Student: The target is a GCN5-related N-acetyltransferase from Methylocella silvestris: MLRDIERSEIFVADLDDVVIGMAAIELFDEPAYQGAEPRQRACVMAIAVAEAHRRQGVATRLMQHVMDWLKTSEVVSIGLYVRAGNDGARGFYEKMGFEVEALAMQRLL

The starting nanobody, numbered sequentially along its chain, is: EVQLVESGGGLVQPGGSLRLSCAASGSISGINFMAWYRQAPGKGRELVAGILSSGRTVYADSVKGRFTISRDNAKNTLYLQMNSLRPEDTAVYYCAFYGPGFDGPFDDVYWGQGTLVTVSS

Computed backbone of the complex, before any changes:
């Protein structure tokens, strides 16, 4: 049995009282502009599913719950970071409606 | 490679206190969530407490008001202060650090080897 626990910025999925997945979301406030309401953005800070329970829809259900939670707020976007070269993660999140916003580049010295 | 080392476990009487520490070897960039888990004999591993990089915390109902999770950003160290310990808190305690994964959509989870806490008369 999968159970979602709604806690402020941390979501947990458990099966028979064993945690099998989690998502940690943080909201960031943007300053109000003249005449504008404050805006919030969300970021997925952590998401993990126990290996034995992967590909069983746990992450999708966690993210659906997160999205439902965000609809009750003034959040304008949700973002996340994917390591360069992690094509599997990029594909997974693109299917969920995420688009690449920016790329971070580095040069080792 | 990142390695986590727990310390601070031991034998304590009911009502006593222990402070667990979890230190990361080397620098860990990209870690946004840290947590303590525990596993009692014959049971699954359960979340005890977690802390986000923002400082926000979560606790299992069974430990709220008794346990406090904290972190020292300068030392990359995670702590668990355990007060008013009970026999049912007896377990191996593990720390976990979550960072972006190299393969697939999920974070890599770094685990310590665990530290035993025994609460007994």
């Amino acid at each position: 049995m999968l159970r979602d626990i709604e806690r402020s910025e941390i979501f947990v999925a458990d099966l028979d009282d064993v945690v099998i997945g989690m998502a940690a979301i943080e909201l960031f406030d943007e300053p109000a502009y003249q005449g504008a309401e404050p805006r919030q953005r969300a970021c997925v800070m952590a998401i993990a599913v126990a290996e034995a329970h992967r590909r069983q829809g746990v992450a999708t259900r966690l993210m659906q719950h997160v999205m439902d939670w965000l609809k009750t707020s003034e959040v304008v976007s949700i973002g996340l970071y994917v390591r360069a070269g992690n094509d599997g993660a990029r594909g997974f999140y693109e299917k969920m409606g995420f688009e690449v916003e920016a790329l971070a580049m580095q040069r080792l010295l | 490679e990142v390695q986590l080392v727990e310390s601070g476990g031991g034998l304590v009487q009911p009502g006593g206190s222990l402070r667990l520490s979890c230190a990361a070897s080397g620098s860990i960039s990209g870690i946004n969530f840290m947590a303590w888990y525990r596993q009692a004999p014959g049971k699954g591993r359960e979340l005890v407490a977690g802390i986000l990089s923002s400082g926000r915390t979560v606790y299992a109902d069974s430990v709220k008001g008794r346990f406090t999770i904290s972190r020292d950003n300068a030392k990359n160290t995670l702590y668990l202060q355990m007060n008013s310990l009970r026999p049912e808190d007896t377990a191996v305690y593990y720390c976990a650090f979550y960072g972006p994964g190299f393969d697939g959509p999920f974070d890599d989870v770094y685990w310590g080897q665990g530290t035993l806490v025994t609460v007994s008369s």

Tutor: All structures and binding effects here come from computer prediction, not from laboratory measurement.

Student: The first trial is F102R in CDR3, where the binder's Phe102 rests against the target's Arg83. Does it make the binder stickier?

Tutor: No, it is predicted to be about equally sticky, so the starting design stays. Arg102 still lies against Arg83, its long side chain perhaps standing in for the ring despite the like charges.

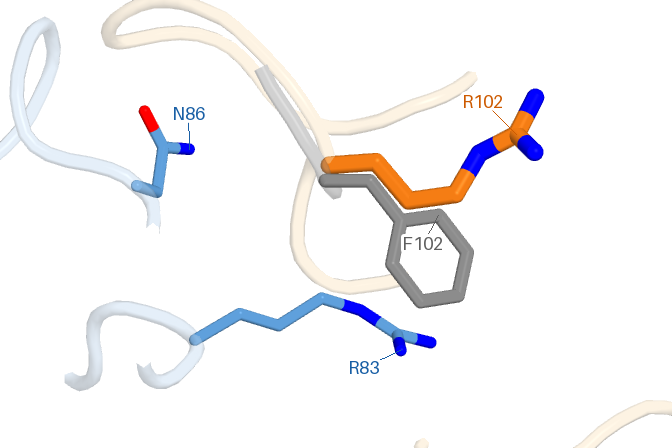
F102R near target Arg83 and Asn86, with the old side chain gray, the new one orange and target residues blue. The close-ups each come from a single predicted structure, whose polar contacts are dashed; the text counts only contacts that most of the models share.

Student: How would you classify the effect on binding of F102Y, replacing that same ring?

Tutor: Increased, in the prediction, making this the current lead. Tyr102 touches the target's Tyr81 as well as Arg83, and forms a backbone-to-backbone hydrogen bond with Arg83. A ring with a polar tip may settle better against this partly polar loop.

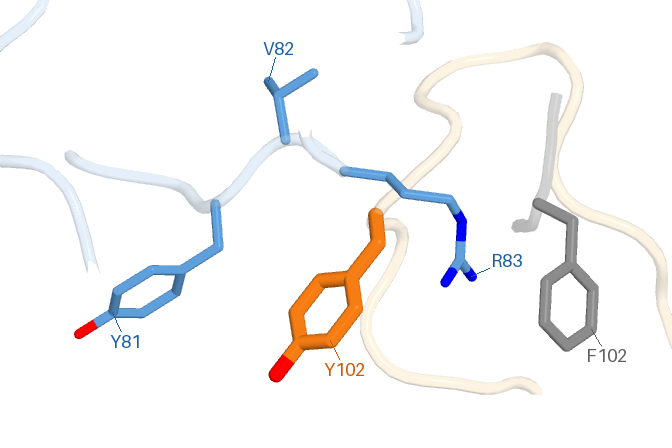
F102Y with target Tyr81, Val82 and Arg83, the old binder overlaid on the new pose.

Student: Next come Y59F and G99F. Tyr59 in CDR2 hydrogen-bonds through its backbone to target Glu6, while Gly99 in CDR3 grazes target Met45 and Ala46. Do they weaken binding?

Tutor: No, predicted binding looks unaffected, and neither is kept. Neither phenylalanine makes a steady contact, and the pose shifts. The binder gains contacts with target Ala46, Arg83 and Asn86 but loses others, including Tyr102's backbone bond, so the changes may cancel.

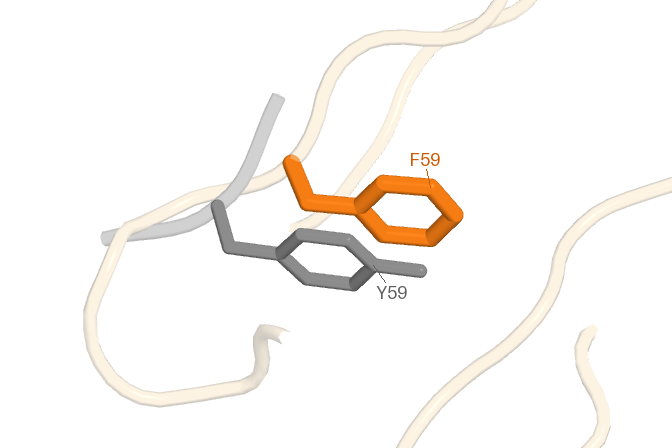
Y59F, with no target residue near enough to draw.

Student: What about L52F with F106Y? Leu52 in CDR2 only brushes target Glu9, Ala24 and Ile25. Phe106 in CDR3 contacts target Arg54, Arg55, Gly88 and Ala89, with a backbone hydrogen bond to Arg54. Improvement or liability?

Tutor: The pair improves predicted binding and joins the current lead. Phe52 spreads across the target's strands, touching Ser8, Ile10, Ala24, Ile25, Glu26 and Met45, while Tyr106 keeps the contacts with Arg54. The broad ring at 52 plausibly covers surface that leucine hardly reaches, though this trial cannot divide the credit.

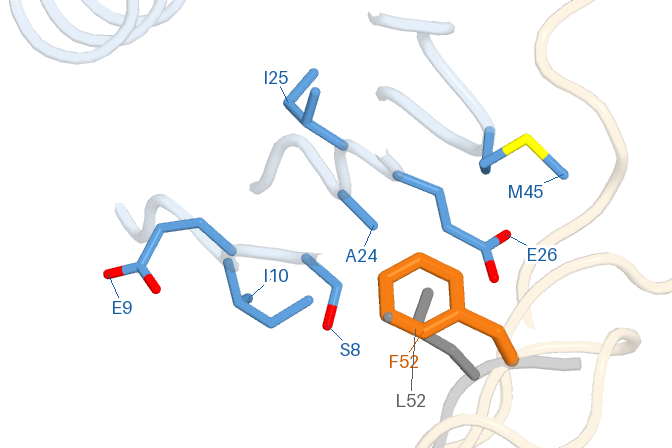
L52F among target Ser8, Glu9, Ile10, Ala24, Ile25, Glu26 and Met45.

Student: Now Y98M and G99Y in CDR3. Tyr98 sits on target Met22 and Ala46, and Gly99 just reaches Met45 and Ala46. Tighter, looser or the same?

Tutor: Much looser, by prediction. No reliable pose emerges, so there are no new contacts to interpret. Losing the ring at 98, crowding position 99, or both could be responsible.

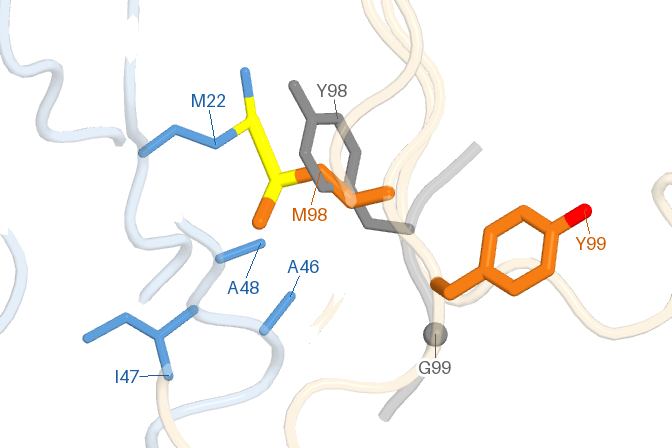
Y98M and G99Y near target Met22, Ala46, Ile47 and Ala48.

Student: Do V58A and P100G make it stickier? Val58 in CDR2 leans on target Ile10, and Pro100 in CDR3 skims target Val44 and Met45.

Tutor: No, the modelled binder is less sticky. Ala58 still meets Ile10 and Gly100 makes only glancing contacts, while the binder's Pro105 loses target Val49. Alanine offers less hydrophobic surface and glycine makes loops more flexible, so either could contribute.

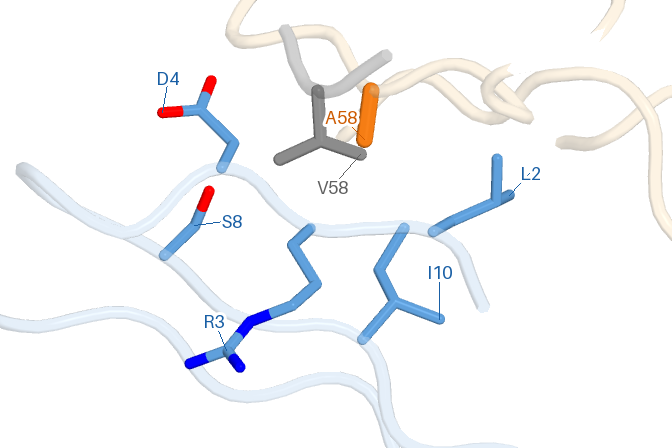
V58A near target Ser8 and Ile10.

Student: Take N32K with D103K. Asn32 in CDR1 touches target Met45 and hydrogen-bonds to its backbone. Asp103 in CDR3 forms a salt bridge with target Arg83 and a hydrogen bond with Asn86. How do you classify these?

Tutor: Predicted binding decreases. Lys32 touches Met45 without the hydrogen bond, and Lys103 merely grazes Asn86. The pose shifts, adding backbone bonds to Asn86 but costing those of the binder's Tyr102 and Pro105. Reversing the charge beside Arg83 is a likely cause, though it isn't tested alone.

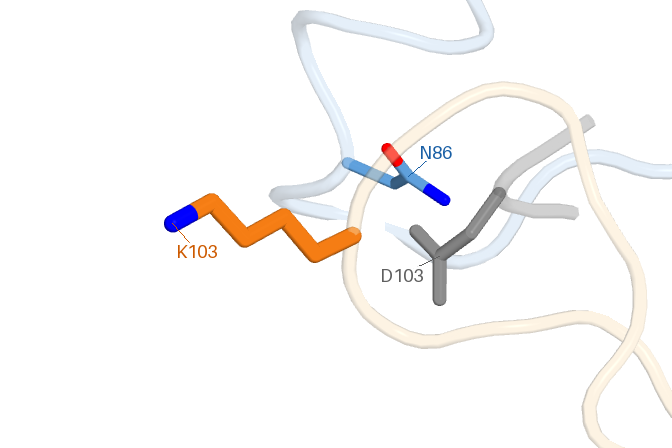
D103K beside target Asn86, the old binder overlaid on the new pose.

Student: Do Y98D and G104Y weaken binding? Tyr98 rests on target Met22 and Ala46, while Gly104, also in CDR3, lightly touches target Ile47, Ala89 and Tyr93.

Tutor: Yes, severely in the prediction, which yields no trustworthy pose. Aspartate would put a charge on a hydrophobic patch, and tyrosine may not fit where glycine does, but both explanations are guesses.

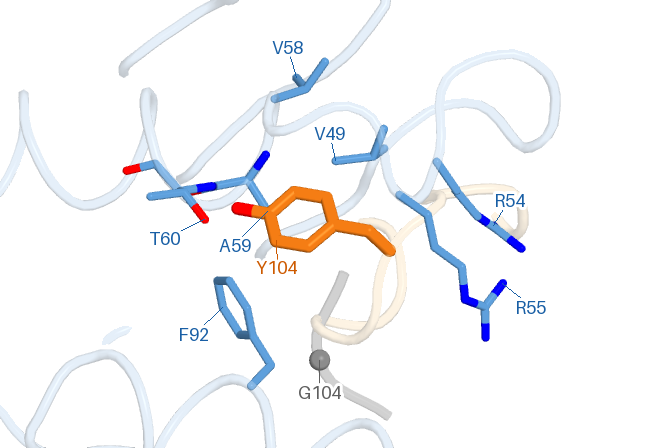
G104Y near target Val49, Arg54, Ala59 and Phe92, the variant overlaid on the earlier design's pose.

Student: Next are F33I and R56N. Phe33 in CDR1 covers target Ile10, Met22 and Ala24, and Arg56 in CDR2 forms a salt bridge with target Glu26. Do they help, or are they a liability?

Tutor: They improve computed binding, and both enter the current lead. Ile33 touches only Ala24, and Asn56 hydrogen-bonds to Glu26. Elsewhere, the binder's Tyr37 gains target Val12 and Val58 gains Glu9, while Asn32 and Tyr98 each give up a contact. Smaller side chains may let the surfaces settle together, but the contacts don't clearly explain the gain.

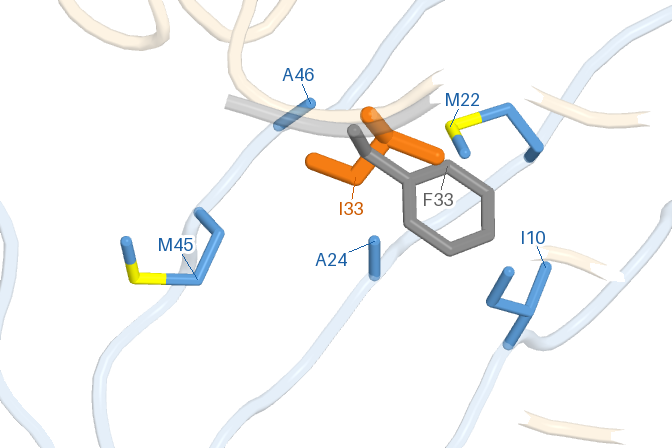
F33I near target Ile10, Met22, Ala24, Met45 and Ala46.

Student: What's the verdict on Y98L with G101F? Tyr98 now lies on target Met22 and Ala48, and Gly101 in CDR3 brushes target Met45, Ala46 and Tyr81.

Tutor: Far looser, as modelled. Leu98 touches only Ala46, and Phe101 rests on Met45 and Ala46. Despite a new salt bridge to target Arg54, the binder loses Asn32's hydrogen bond and Leu47's contact with target Val12. Leucine may fill the tyrosine's place poorly, or the added ring may push the loop aside.

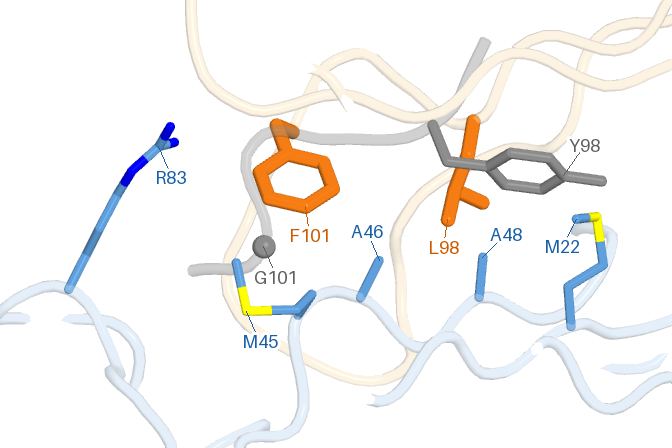
Y98L and G101F near target Met22, Met45, Ala46, Ala48 and Arg83.

Student: Would T57I and Y106F make it stickier? Thr57 in CDR2 hardly reaches target Ser8. Tyr106 contacts target Val49 and Arg54 and hydrogen-bonds to the backbone of Arg55.

Tutor: No, it is predicted to be less sticky. Ile57 remains peripheral. Phe106 contacts Arg54, Gly88 and Ala89, and its backbone bonds to Arg54, but the Arg55 bond is gone. That suggests the hydroxyl is useful, although T57I could share the blame.

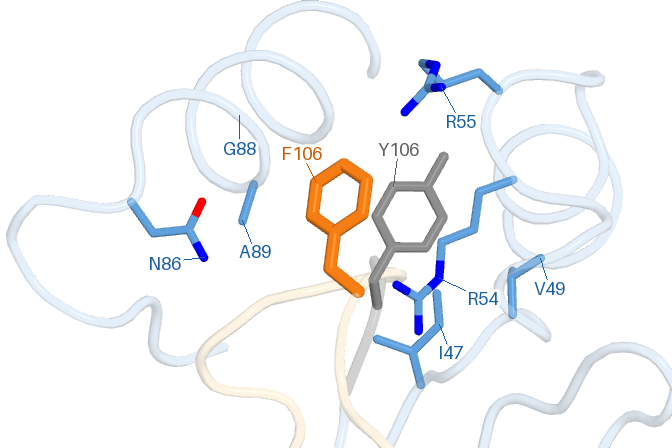
Y106F near target Val49, Arg54, Arg55, Gly88 and Ala89.

Student: Classify Y106P with V109I. Tyr106 has those same contacts, and Val109 in CDR3 skims target Ala48.

Tutor: Computed binding is decreased. Pro106 touches Ala48 and Val49 but leaves Arg54 and Arg55, and Ile109 meets target Gly21. New backbone bonds form, yet the binder's Pro105 loses target Ala59 and its Asp108 approaches target Glu51. The missing tyrosine and that like-charge encounter may both cost something.

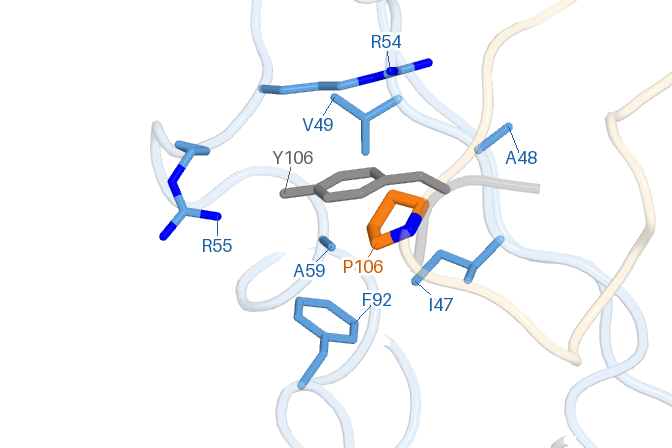
Y106P near target Ala48, Val49, Arg54 and Arg55.

Student: Do F52K and P105L weaken binding? Phe52 spans the target's strands from Ser8 across to Met45, and Pro105 in CDR3 nestles against target helix residues Ala59, Ala89 and Phe92.

Tutor: Yes, the predicted loss is large. Lys52 keeps only Glu26, and Leu105 trades Ala59 for target Ile47. The binder's Ser54 loses its bond to Glu26, and framework contacts with target Val12 and Asp17 disappear. Lysine probably cannot replace the ring's broad surface, and removing proline may also reshape CDR3.

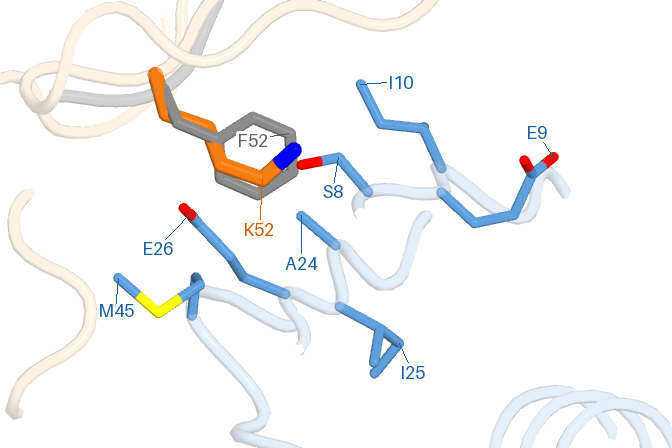
F52K among target Ser8, Ile10, Ala24, Ile25, Glu26 and Met45.

Student: Is Y98W on its own an improvement or a liability? It replaces the tyrosine on target Met22 and Ala48.

Tutor: A major liability, in the prediction. Trp98 touches Ile10, Met22, Ala24 and Ala46, but the binder's Arg45, Leu47 and Val58 lose target Asp17, Val12 and Ile10, respectively. The larger ring may prop the surfaces apart. Together with the other replacements here, this suggests a site that fits tyrosine closely.

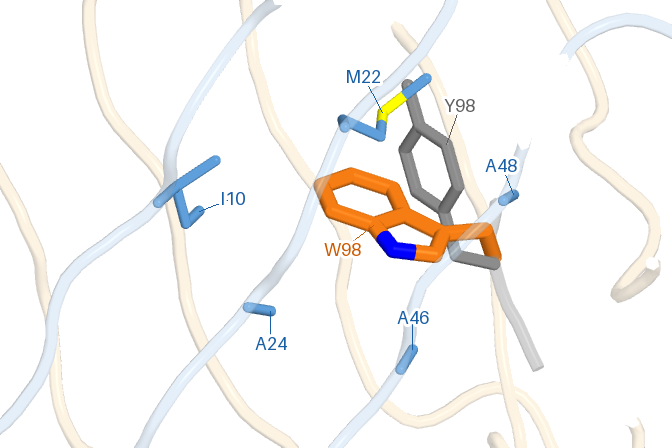
Y98W near target Ile10, Met22, Ala24, Ala46 and Ala48.

Student: And N56F, where Asn56 hydrogen-bonds to target Glu26: tighter, looser or the same?

Tutor: Looser, according to the prediction. Phe56 lies against Ser8 and Glu26 but cannot supply that hydrogen bond. This acidic spot seems to prefer a polar partner, such as asparagine or the original arginine.

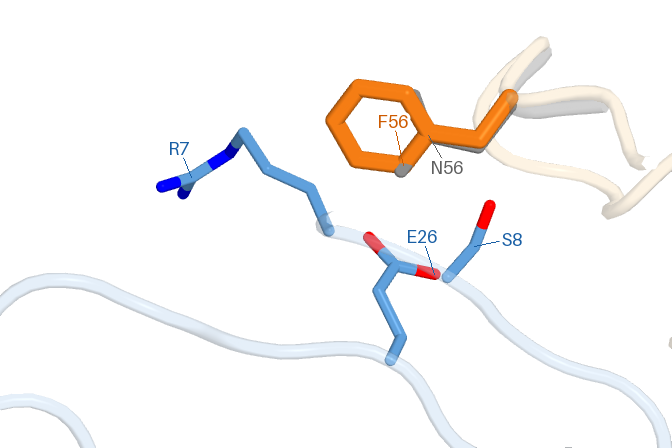
N56F near target Arg7, Ser8 and Glu26.

Student: Does F52Y make it stickier? Phe52 contacts target Ser8, Ile10, Ala24, Ile25, Glu26 and Met45.

Tutor: No, it is expected to be less sticky. Tyr52 keeps all those contacts and adds hydrogen bonds to the backbone of target Glu9 and Ile25, so the contacts don't explain the loss. Perhaps burying the hydroxyl costs more than those bonds repay.

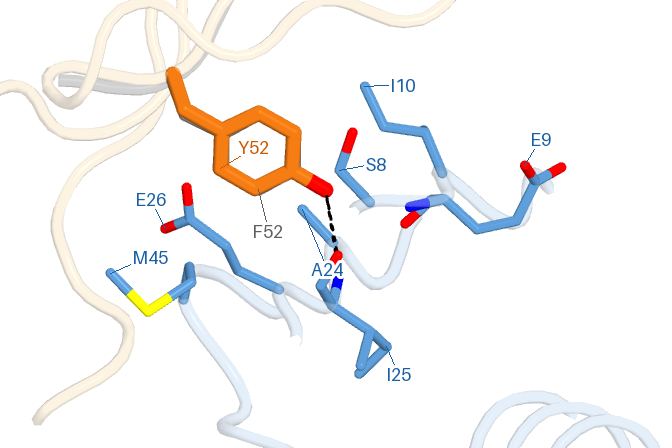
F52Y among target Ser8, Glu9, Ile10, Ala24, Ile25, Glu26 and Met45.

Student: Which design is best overall?

Tutor: The one carrying F33I, L52F, R56N, F102Y and F106Y. It is predicted to bind far better than the start, with a confidently modelled interface: EVQLVESGGGLVQPGGSLRLSCAASGSISGINIMAWYRQAPGKGRELVAGIFSSGNTVYADSVKGRFTISRDNAKNTLYLQMNSLRPEDTAVYYCAFYGPGYDGPYDDVYWGQGTLVTVSS

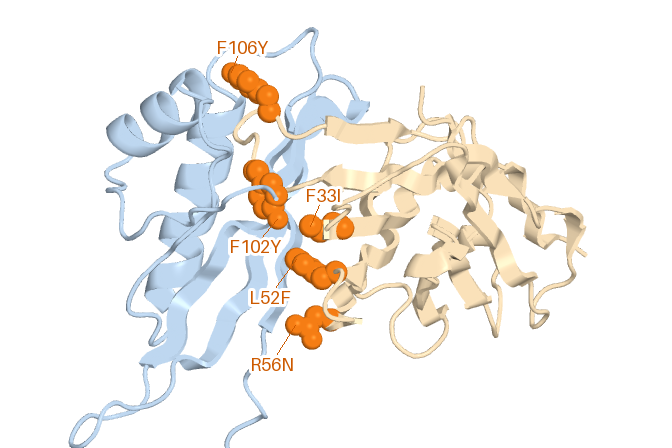
The final complex, target pale blue and binder pale orange, with side chains that differ from the start as orange spheres.

Student: So what does this target want from a binder?

Tutor: The predictions favor well-fitted hydrophobic side chains across its strands: Phe52 over target Ile10, Ala24 and Met45, and Tyr98 on target Met22 and Ala48. Ile33, Val58 and the framework's Tyr37 and Leu47 extend that surface, while Pro105 meets the target's helices.

Around these, they favor polar partners: Ser54 and Asn56 for target Glu26, Asn32 for the backbone of target Met45, and Asp103 for target Arg83 and Asn86. Tyrosines at 102 and 106 suit the target's arginine-bearing loops.

They disfavor replacing Tyr98, adding a hydroxyl at 52 or placing phenylalanine at 56. Less certainly, since these mutations come in pairs, they disfavor lysine at 32, 52 or 103, rings replacing the glycines at 101 and 104, and removing the CDR3 prolines. Extra contacts at one residue are no guarantee of better predicted binding, especially when they cost contacts elsewhere.